User: The target is a ketopantoate reductase family protein from Sporosarcina.

Target sequence: MLRKVLINCMINPLTAILQLRNGELLERKHAKILFDELFLEISNAFPEMQESLPKDAIEEVCRKTALNQSSMLKDRLNGNSMEIETIVTAVIKMAEKKGTPLPILKTLEKILFVLDGDDCS

Starting nanobody, numbered sequentially: QVQLQESGGGLVQAGGSLRLSCAASGTISKIYASGWYRQAPGKEREFVAAIFRGGTTAYADSVKGRFTISRDNAKNTVYLQMNSLKPEDTAVYYCAVDAENRTTGRRELYWGQGTQVTVSS

Structure prediction before any mutation:
Amino acid sequence: MLRKVLINCMINPLTAILQLRNGELLERKHAKILFDELFLEISNAFPEMQESLPKDAIEEVCRKTALNQSSMLKDRLNGNSMEIETIVTAVIKMAEKKGTPLPILKTLEKILFVLDGDDCS
Amino acid sequence: QVQLQESGGGLVQAGGSLRLSCAASGTISKIYASGWYRQAPGKEREFVAAIFRGGTTAYADSVKGRFTISRDNAKNTVYLQMNSLKPEDTAVYYCAVDAENRTTGRRELYWGQGTQVTVSS
């Protein structure tokens, strides 16, 4: 359960904001830098997951689904509400409960809420 | 309408080579990525290779060093050169193209109908 939520938290926010397919996170220079920085932040907040969820395991998910849109990106492109609270806010709250802030992820969360609620009709 | 036409499949002996082609036609304005997935009987569809708009490539571990993806942008065609083929490579190979439809303006992942590759021992 936690493993799947953390994998989604690594992939969905970045792909939805940048409008990239999953594999592009690893192949676009600055997307990869963001991916790496976000991983370090999340990994430090969840040390119990470090053995079972190393960076290369998440990178392999990106490669295996390289041409796929993430579910959050699909929602954004279709004008559907993104599942920000269940994927992103949940991880932030879990980390805060342990006393570990996630400033990068919190910034991404705010960007996602702007994108999800800024309807320019 | 966007259409993908795969070709180049067939029967080959182990150690042999095949070259798959996938020509994209119809109302395409921009291709962001192209790639190949495969599905053996009774197995899930799995990633094989991708080439992204910037020229970067990605490969499944099982095919690295044996398969080479390339493209011809003038023809909207992606190729998969498959060398040192093994019976385990036997599958239906599906072309996948991440492209923008010129008429609708929508970016979608398009799939071919598949081409059979059979590697005999």
């Amino acid at each position: 359960m936690l493993r799947k939520v953390l994998i989604n938290c690594m992939i969905n926010p970045l792909t939805a904001i940048l409008q990239l397919r999953n594999g592009e996170l690893l192949e676009r220079k600055h997307a990869k830098i963001l991916f790496d920085e976000l991983f370090l932040e999340i990994s430090n907040a969840f040390p119990e997951m470090q053995e079972s969820l190393p960076k290369d395991a998440i990178e392999e998910v990106c490669r295996k689904t390289a041409l796929n849109q993430s579910s959050m990106l699909k929602d954004r492109l279709n004008g559907n509400s993104m599942e920000i609270e269940t994927i992103v806010t949940a991880v932030i709250k879990m980390a805060e409960k342990k006393g570990t802030p996630l400033p990068i992820l919190k910034t991404l969360e705010k960007i996602l809420f702007v994108l999800d609620g800024d309807d320019c009709s | 309408q966007v259409q993908l036409q795969e070709s180049g499949g067939g029967l080959v002996q182990a150690g042999g080579s095949l070259r798959l082609s996938c020509a994209a036609s119809g109302t395409i304005s921009k291709i962001y990525a192209s790639g190949w997935y495969r599905q053996a009987p009774g197995k899930e569809r799995e990633f094989v290779a991708a080439i992204f708009r910037g020229g970067t490539t990605a490969y499944a571990d099982s095919v690295k060093g044996r398969f080479t993806i390339s493209r011809d942008n003038a023809k909207n065609t992606v190729y998969l050169q498959m060398n040192s083929l093994k019976p385990e490579d036997t599958a239906v190979y599906y072309c996948a193209v991440d492209a923008e439809n010129r008429t609708t303006g929508r970016r979608e992942l398009y799939w071919g109908q598949g081409t059979q590759v059979t590697v005999s021992s």

Reply: All structures and binding effects discussed here are computed, not measured.

User: Is the S34M + D98E mutant going to bind the target worse?

Reply: No, it is predicted to bind better, and it becomes the current lead. In the binder's CDR3, Glu98 keeps the salt bridge that Asp98 makes with target Arg21 and, being one carbon longer, also hydrogen-bonds to target Gln69. In CDR1, Met34 only grazes target Leu67, as Ser34 does.

The pose shifts too. Binder Tyr32 meets target Arg21, binder Ala33 meets target Leu67, and binder Tyr37 gains a hydrogen bond to the backbone of target Lys64. Some contacts go, including a salt bridge from binder Arg107 to target Glu24. The extra reach of Glu98 is a plausible cause of the gain, but the two replacements arrive together, so neither can take the credit.

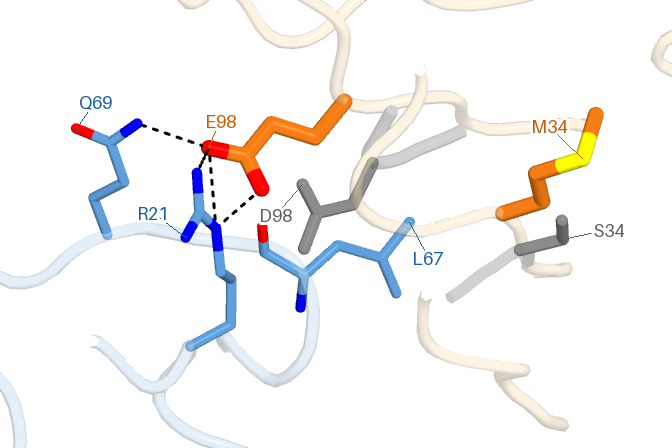
S34M + D98E near target Arg21, Leu67 and Gln69, with old side chains in gray, new ones in orange and target residues in blue. In every panel, a dashed line is a polar contact in that particular model; the text counts only contacts that most of the models share.

User: What's E98Y likely to do to binding?

Reply: Likely diminish it greatly, and the mutant cannot be placed reliably on the target. Binder Glu98 pairs with target Arg21 and hydrogen-bonds to target Gln69. Tyrosine is bulkier and uncharged, so it presumably forfeits the salt bridge.

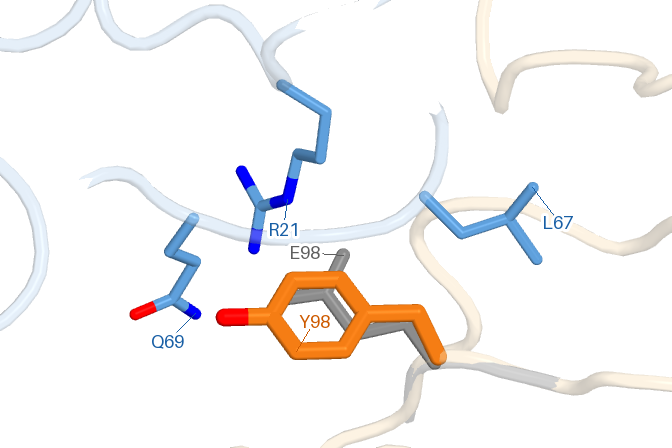
E98Y laid onto the earlier design's pose, with target Arg21, Leu67 and Gln69.

User: Characterise the effect of T56N on binding to the target.

Reply: Strongly unfavourable in the prediction, with no dependable binding position. Thr56, in the binder's CDR2, rests against target Glu27 and Arg28. Asparagine trades its compact, branched shape for a polar amide that may fit less well, though these contacts don't explain so large a loss.

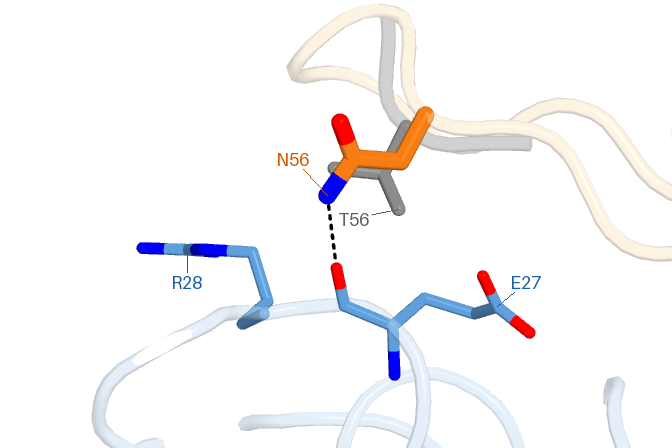
T56N beside target Glu27 and Arg28.

User: Is V97L something I'd regret ordering, binding-wise?

Reply: Probably; predicted binding gets worse. Valine and leucine at this CDR3 position of the binder both just brush target Leu67. The larger side chain adds no contact, and the interface offers no clear reason for the decline.

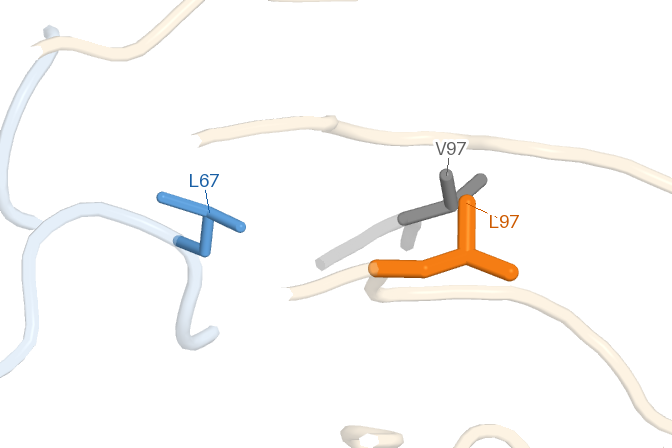
V97L near target Leu67.

User: Assuming the E98S mutant were built, would it beat the current lead at binding the target?

Reply: Probably not; it is predicted to fall far short, and its placement is uncertain. Serine lacks both the charge that binder Glu98 offers target Arg21 and the length that carries it to target Gln69. Since a small side chain fares badly here as well as a large one, the missing carboxylate is a likelier explanation than crowding alone.

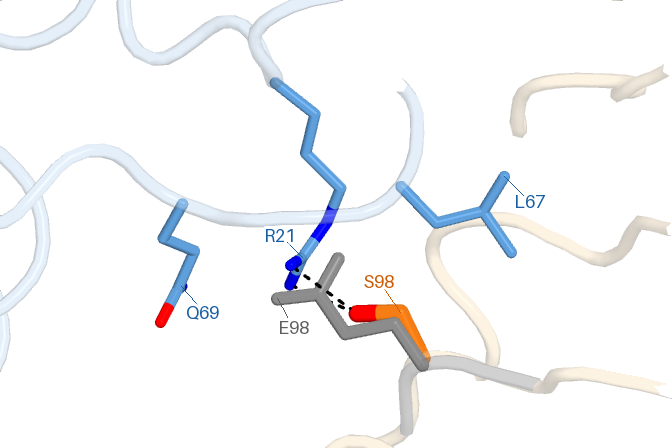
E98S with target Arg21, Leu67 and Gln69.

User: What does A58K do to binding?

Reply: It is expected to weaken binding severely, and no trustworthy complex emerges. Ala58, in the binder's CDR2, lies against target Glu27. Lysine could in principle pair with that acid, but a spot that suits a methyl group may have no room for a long chain.

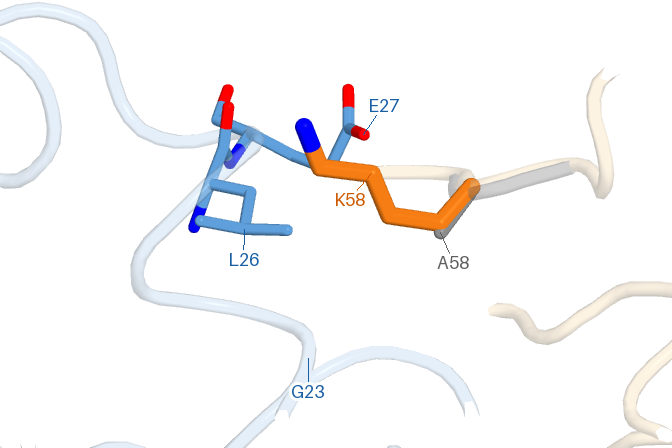
A58K laid onto the earlier design's pose, with target Gly23, Leu26 and Glu27.

User: Is the A96I mutant going to bind the target worse?

Reply: Yes, far worse by prediction, with no convincing docked arrangement. Ala96, at the base of the binder's CDR3, has only a glancing contact with target Leu67. Isoleucine is a natural hydrophobic partner for leucine, but its branched bulk may crowd this spot or disturb the loop.

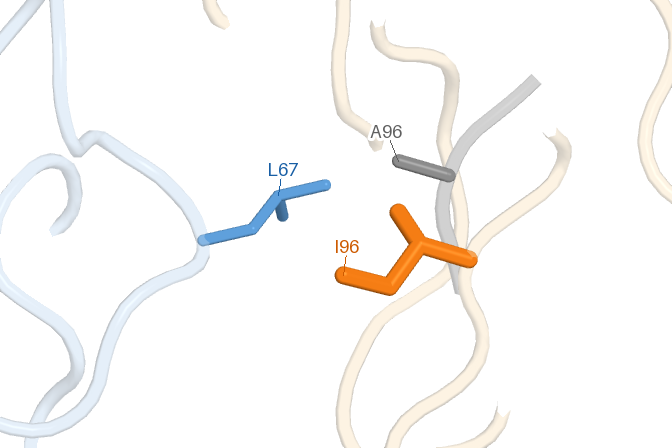
A96I near target Leu67.

User: What's F52W likely to do to binding?

Reply: Likely enhance it, so this mutant becomes the current lead. Phe52, in the binder's CDR2, lies against target Arg21, Gly23, Glu24 and Ala66. Trp52 exchanges the Arg21 contact for one with Glu27 and adds a hydrogen bond to the backbone of Ala66. Tryptophan probably suits this site because it offers a broad ring plus an NH donor that phenylalanine lacks.

The binder's framework also gains: Tyr37 hydrogen-bonds to the backbone of target Arg63, and Glu44 forms a salt bridge with target Lys64.

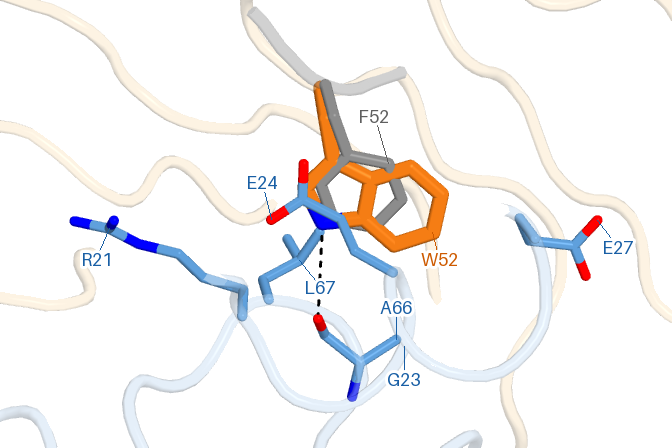
F52W among target Arg21, Gly23, Glu24, Glu27, Ala66 and Leu67.

User: Characterise the effect of R107Y on binding to the target.

Reply: Strongly favourable: modelled binding improves greatly, and this is now the current lead. Arg107, in the binder's CDR3, contacts target Gln69 and Leu77 but holds its positive charge close to target Arg21. Tyr107 only skims Arg21 and Gln69, so the benefit probably comes from relieving repulsion more than from the ring's own contacts.

Meanwhile, binder Tyr32 gains contact and a hydrogen bond with target Glu24. Binder Glu98 settles against target Leu67, while binder Tyr37 loses its packing there.

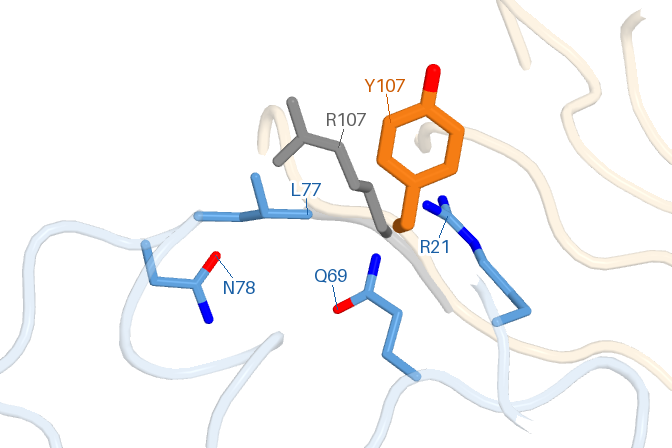
R107Y with target Arg21, Gln69, Leu77 and Asn78.

User: Is Y32S something I'd regret ordering, binding-wise?

Reply: Probably; computed binding gets much worse. Tyr32, in the binder's CDR1, lies against target Arg21 and Glu24 and hydrogen-bonds to Glu24. Ser32 makes only a hydrogen bond to Arg21, and binder Glu98 loses its contact with target Leu67. That new bond apparently cannot make up for the ring's surface and reach.

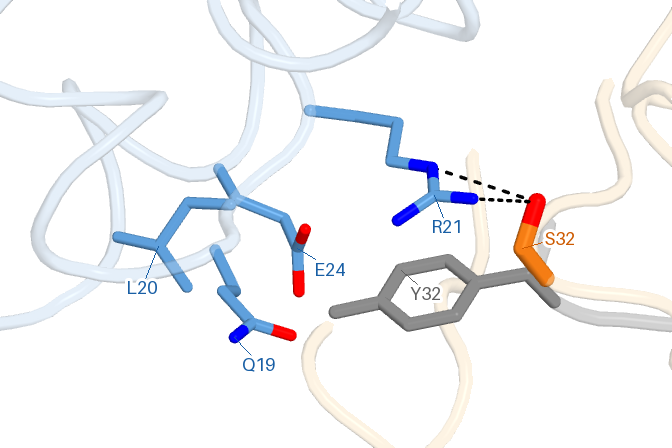
Y32S with target Gln19, Leu20, Arg21 and Glu24.

User: Assuming the R106S mutant were built, would it beat the current lead?

Reply: Probably not; they are predicted to be about even, so Arg106 stays. This residue of the binder's CDR3 leans on target Asn78, which serine hardly reaches. That contact seems to contribute little.

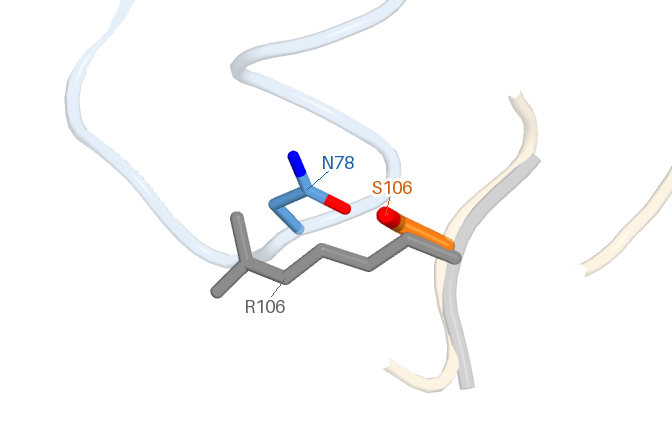
R106S beside target Asn78.

User: What does Y32F + R106Q do to binding?

Reply: It weakens predicted binding. Binder Phe32 keeps the ring's contacts with target Arg21 and Glu24 but has no hydroxyl to bond with Glu24. Binder Gln106 still touches target Asn78. Because position 106 tolerates serine, the lost hydrogen bond is the likelier cause, although this pair does not isolate it.

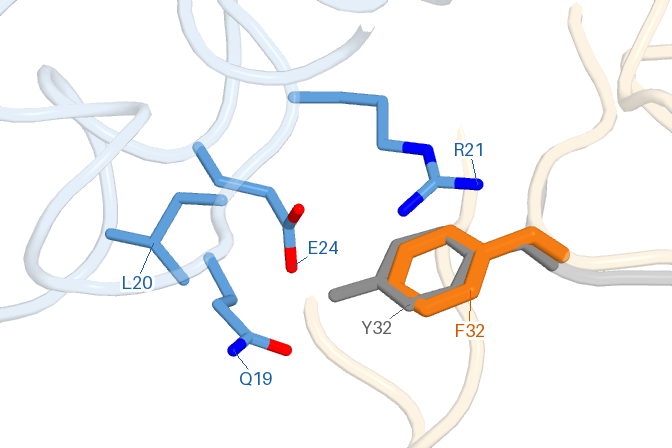
Y32F with target Gln19, Leu20, Arg21 and Glu24.

User: Is the Y32L + R106M mutant going to bind the target worse?

Reply: Yes, it is predicted to be far worse. Binder Leu32 still meets target Arg21 but loses both the contact and the hydrogen bond with target Glu24, and binder Glu98 comes away from target Leu67. Binder Met106 keeps the contact with target Asn78. A contribution from it cannot be excluded, but the resemblance to Y32S suggests that position 32 needs an aromatic ring.

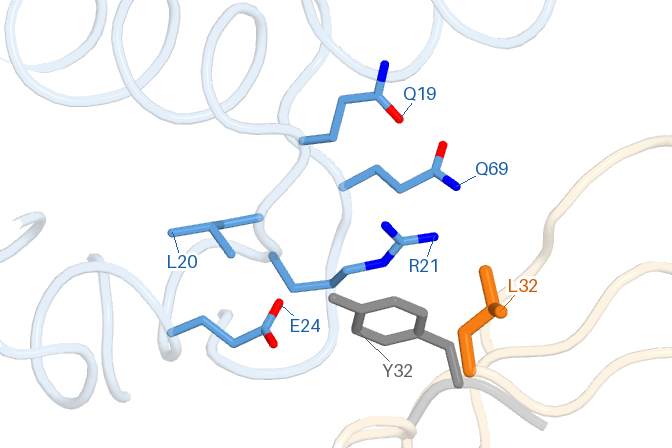
Y32L with target Gln19, Leu20, Arg21, Glu24 and Gln69.

User: What's E98L likely to do to binding?

Reply: Likely diminish it sharply, leaving no credible bound position. Leucine might preserve the contact between binder Glu98 and target Leu67, but it can form neither the salt bridge to target Arg21 nor the hydrogen bond to target Gln69. As with tyrosine and serine, losing the acid seems decisive.

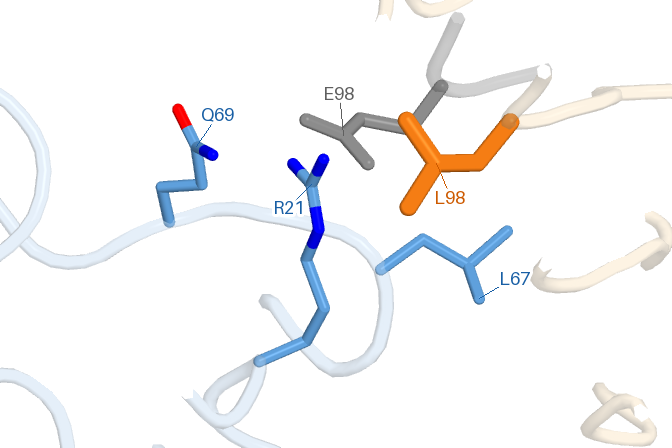
E98L with target Arg21, Leu67 and Gln69.

User: Characterise the effect of G35N on binding to the target.

Reply: Very unfavourable as modelled, and where the mutant would sit is unclear. Gly35, in the binder's CDR1, is in faint contact with target Leu67. Asparagine may introduce a polar side chain where space is tight and the neighbour is hydrophobic.

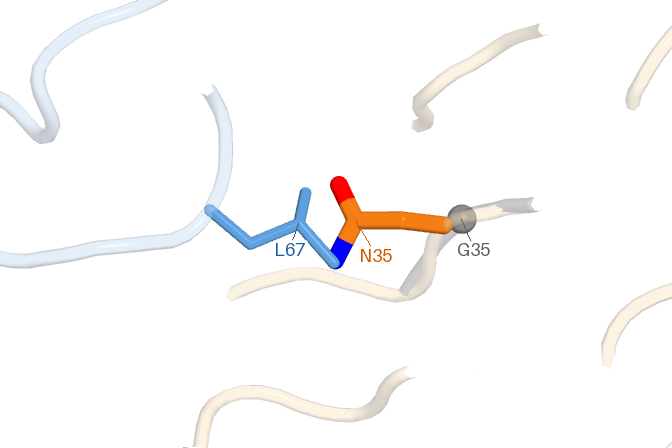
G35N laid onto the earlier design's pose, with target Leu67.

User: Which design comes out best overall?

Reply: The one carrying S34M + F52W + D98E + R107Y. It is predicted to bind far better than the starting nanobody, and its interface is modelled with confidence.

Its sequence: QVQLQESGGGLVQAGGSLRLSCAASGTISKIYAMGWYRQAPGKEREFVAAIWRGGTTAYADSVKGRFTISRDNAKNTVYLQMNSLKPEDTAVYYCAVEAENRTTGRYELYWGQGTQVTVSS

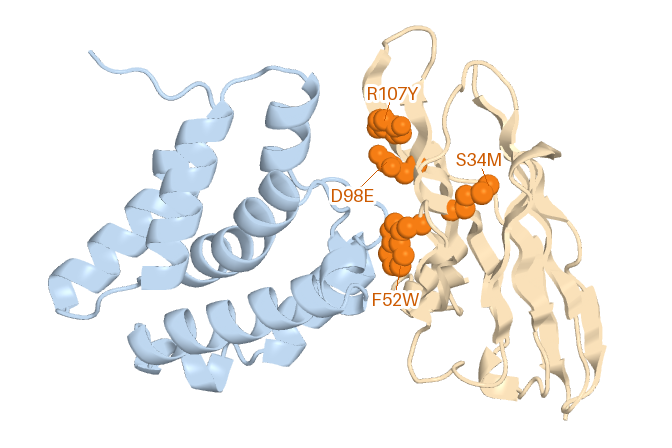
The whole final complex, with the target in pale blue, the binder in pale orange and side chains that differ from the start as orange spheres.

User: What does this target want from a binder?

Reply: The predictions favour three main anchors on the binder. Position 98 needs an acid, with glutamate reaching both target Arg21 and Gln69. Position 32 does best with tyrosine, whose ring lies against target Arg21 and Glu24 while also hydrogen-bonding to Glu24. Position 52 prefers tryptophan, which covers target Gly23, Glu24 and Glu27 and bonds to the backbone of Ala66.

The binder's framework supports these: Tyr37 bonds to the target backbone at Arg63, Lys64 and Ala66, Phe47 rests on target Arg63 and Ala66, and Glu44 pairs with target Lys64. Binder Ala33 and Leu109 flank target Leu67, while binder position 106 appears forgiving.

The predictions argue against a positive charge at binder position 107, close to target Arg21, and against removing the acid at 98 or the ring at 32. They also favour keeping the binder's compact residues: Thr56 and Ala58 against target Glu27, and Gly35, Ala96 and Val97 near target Leu67.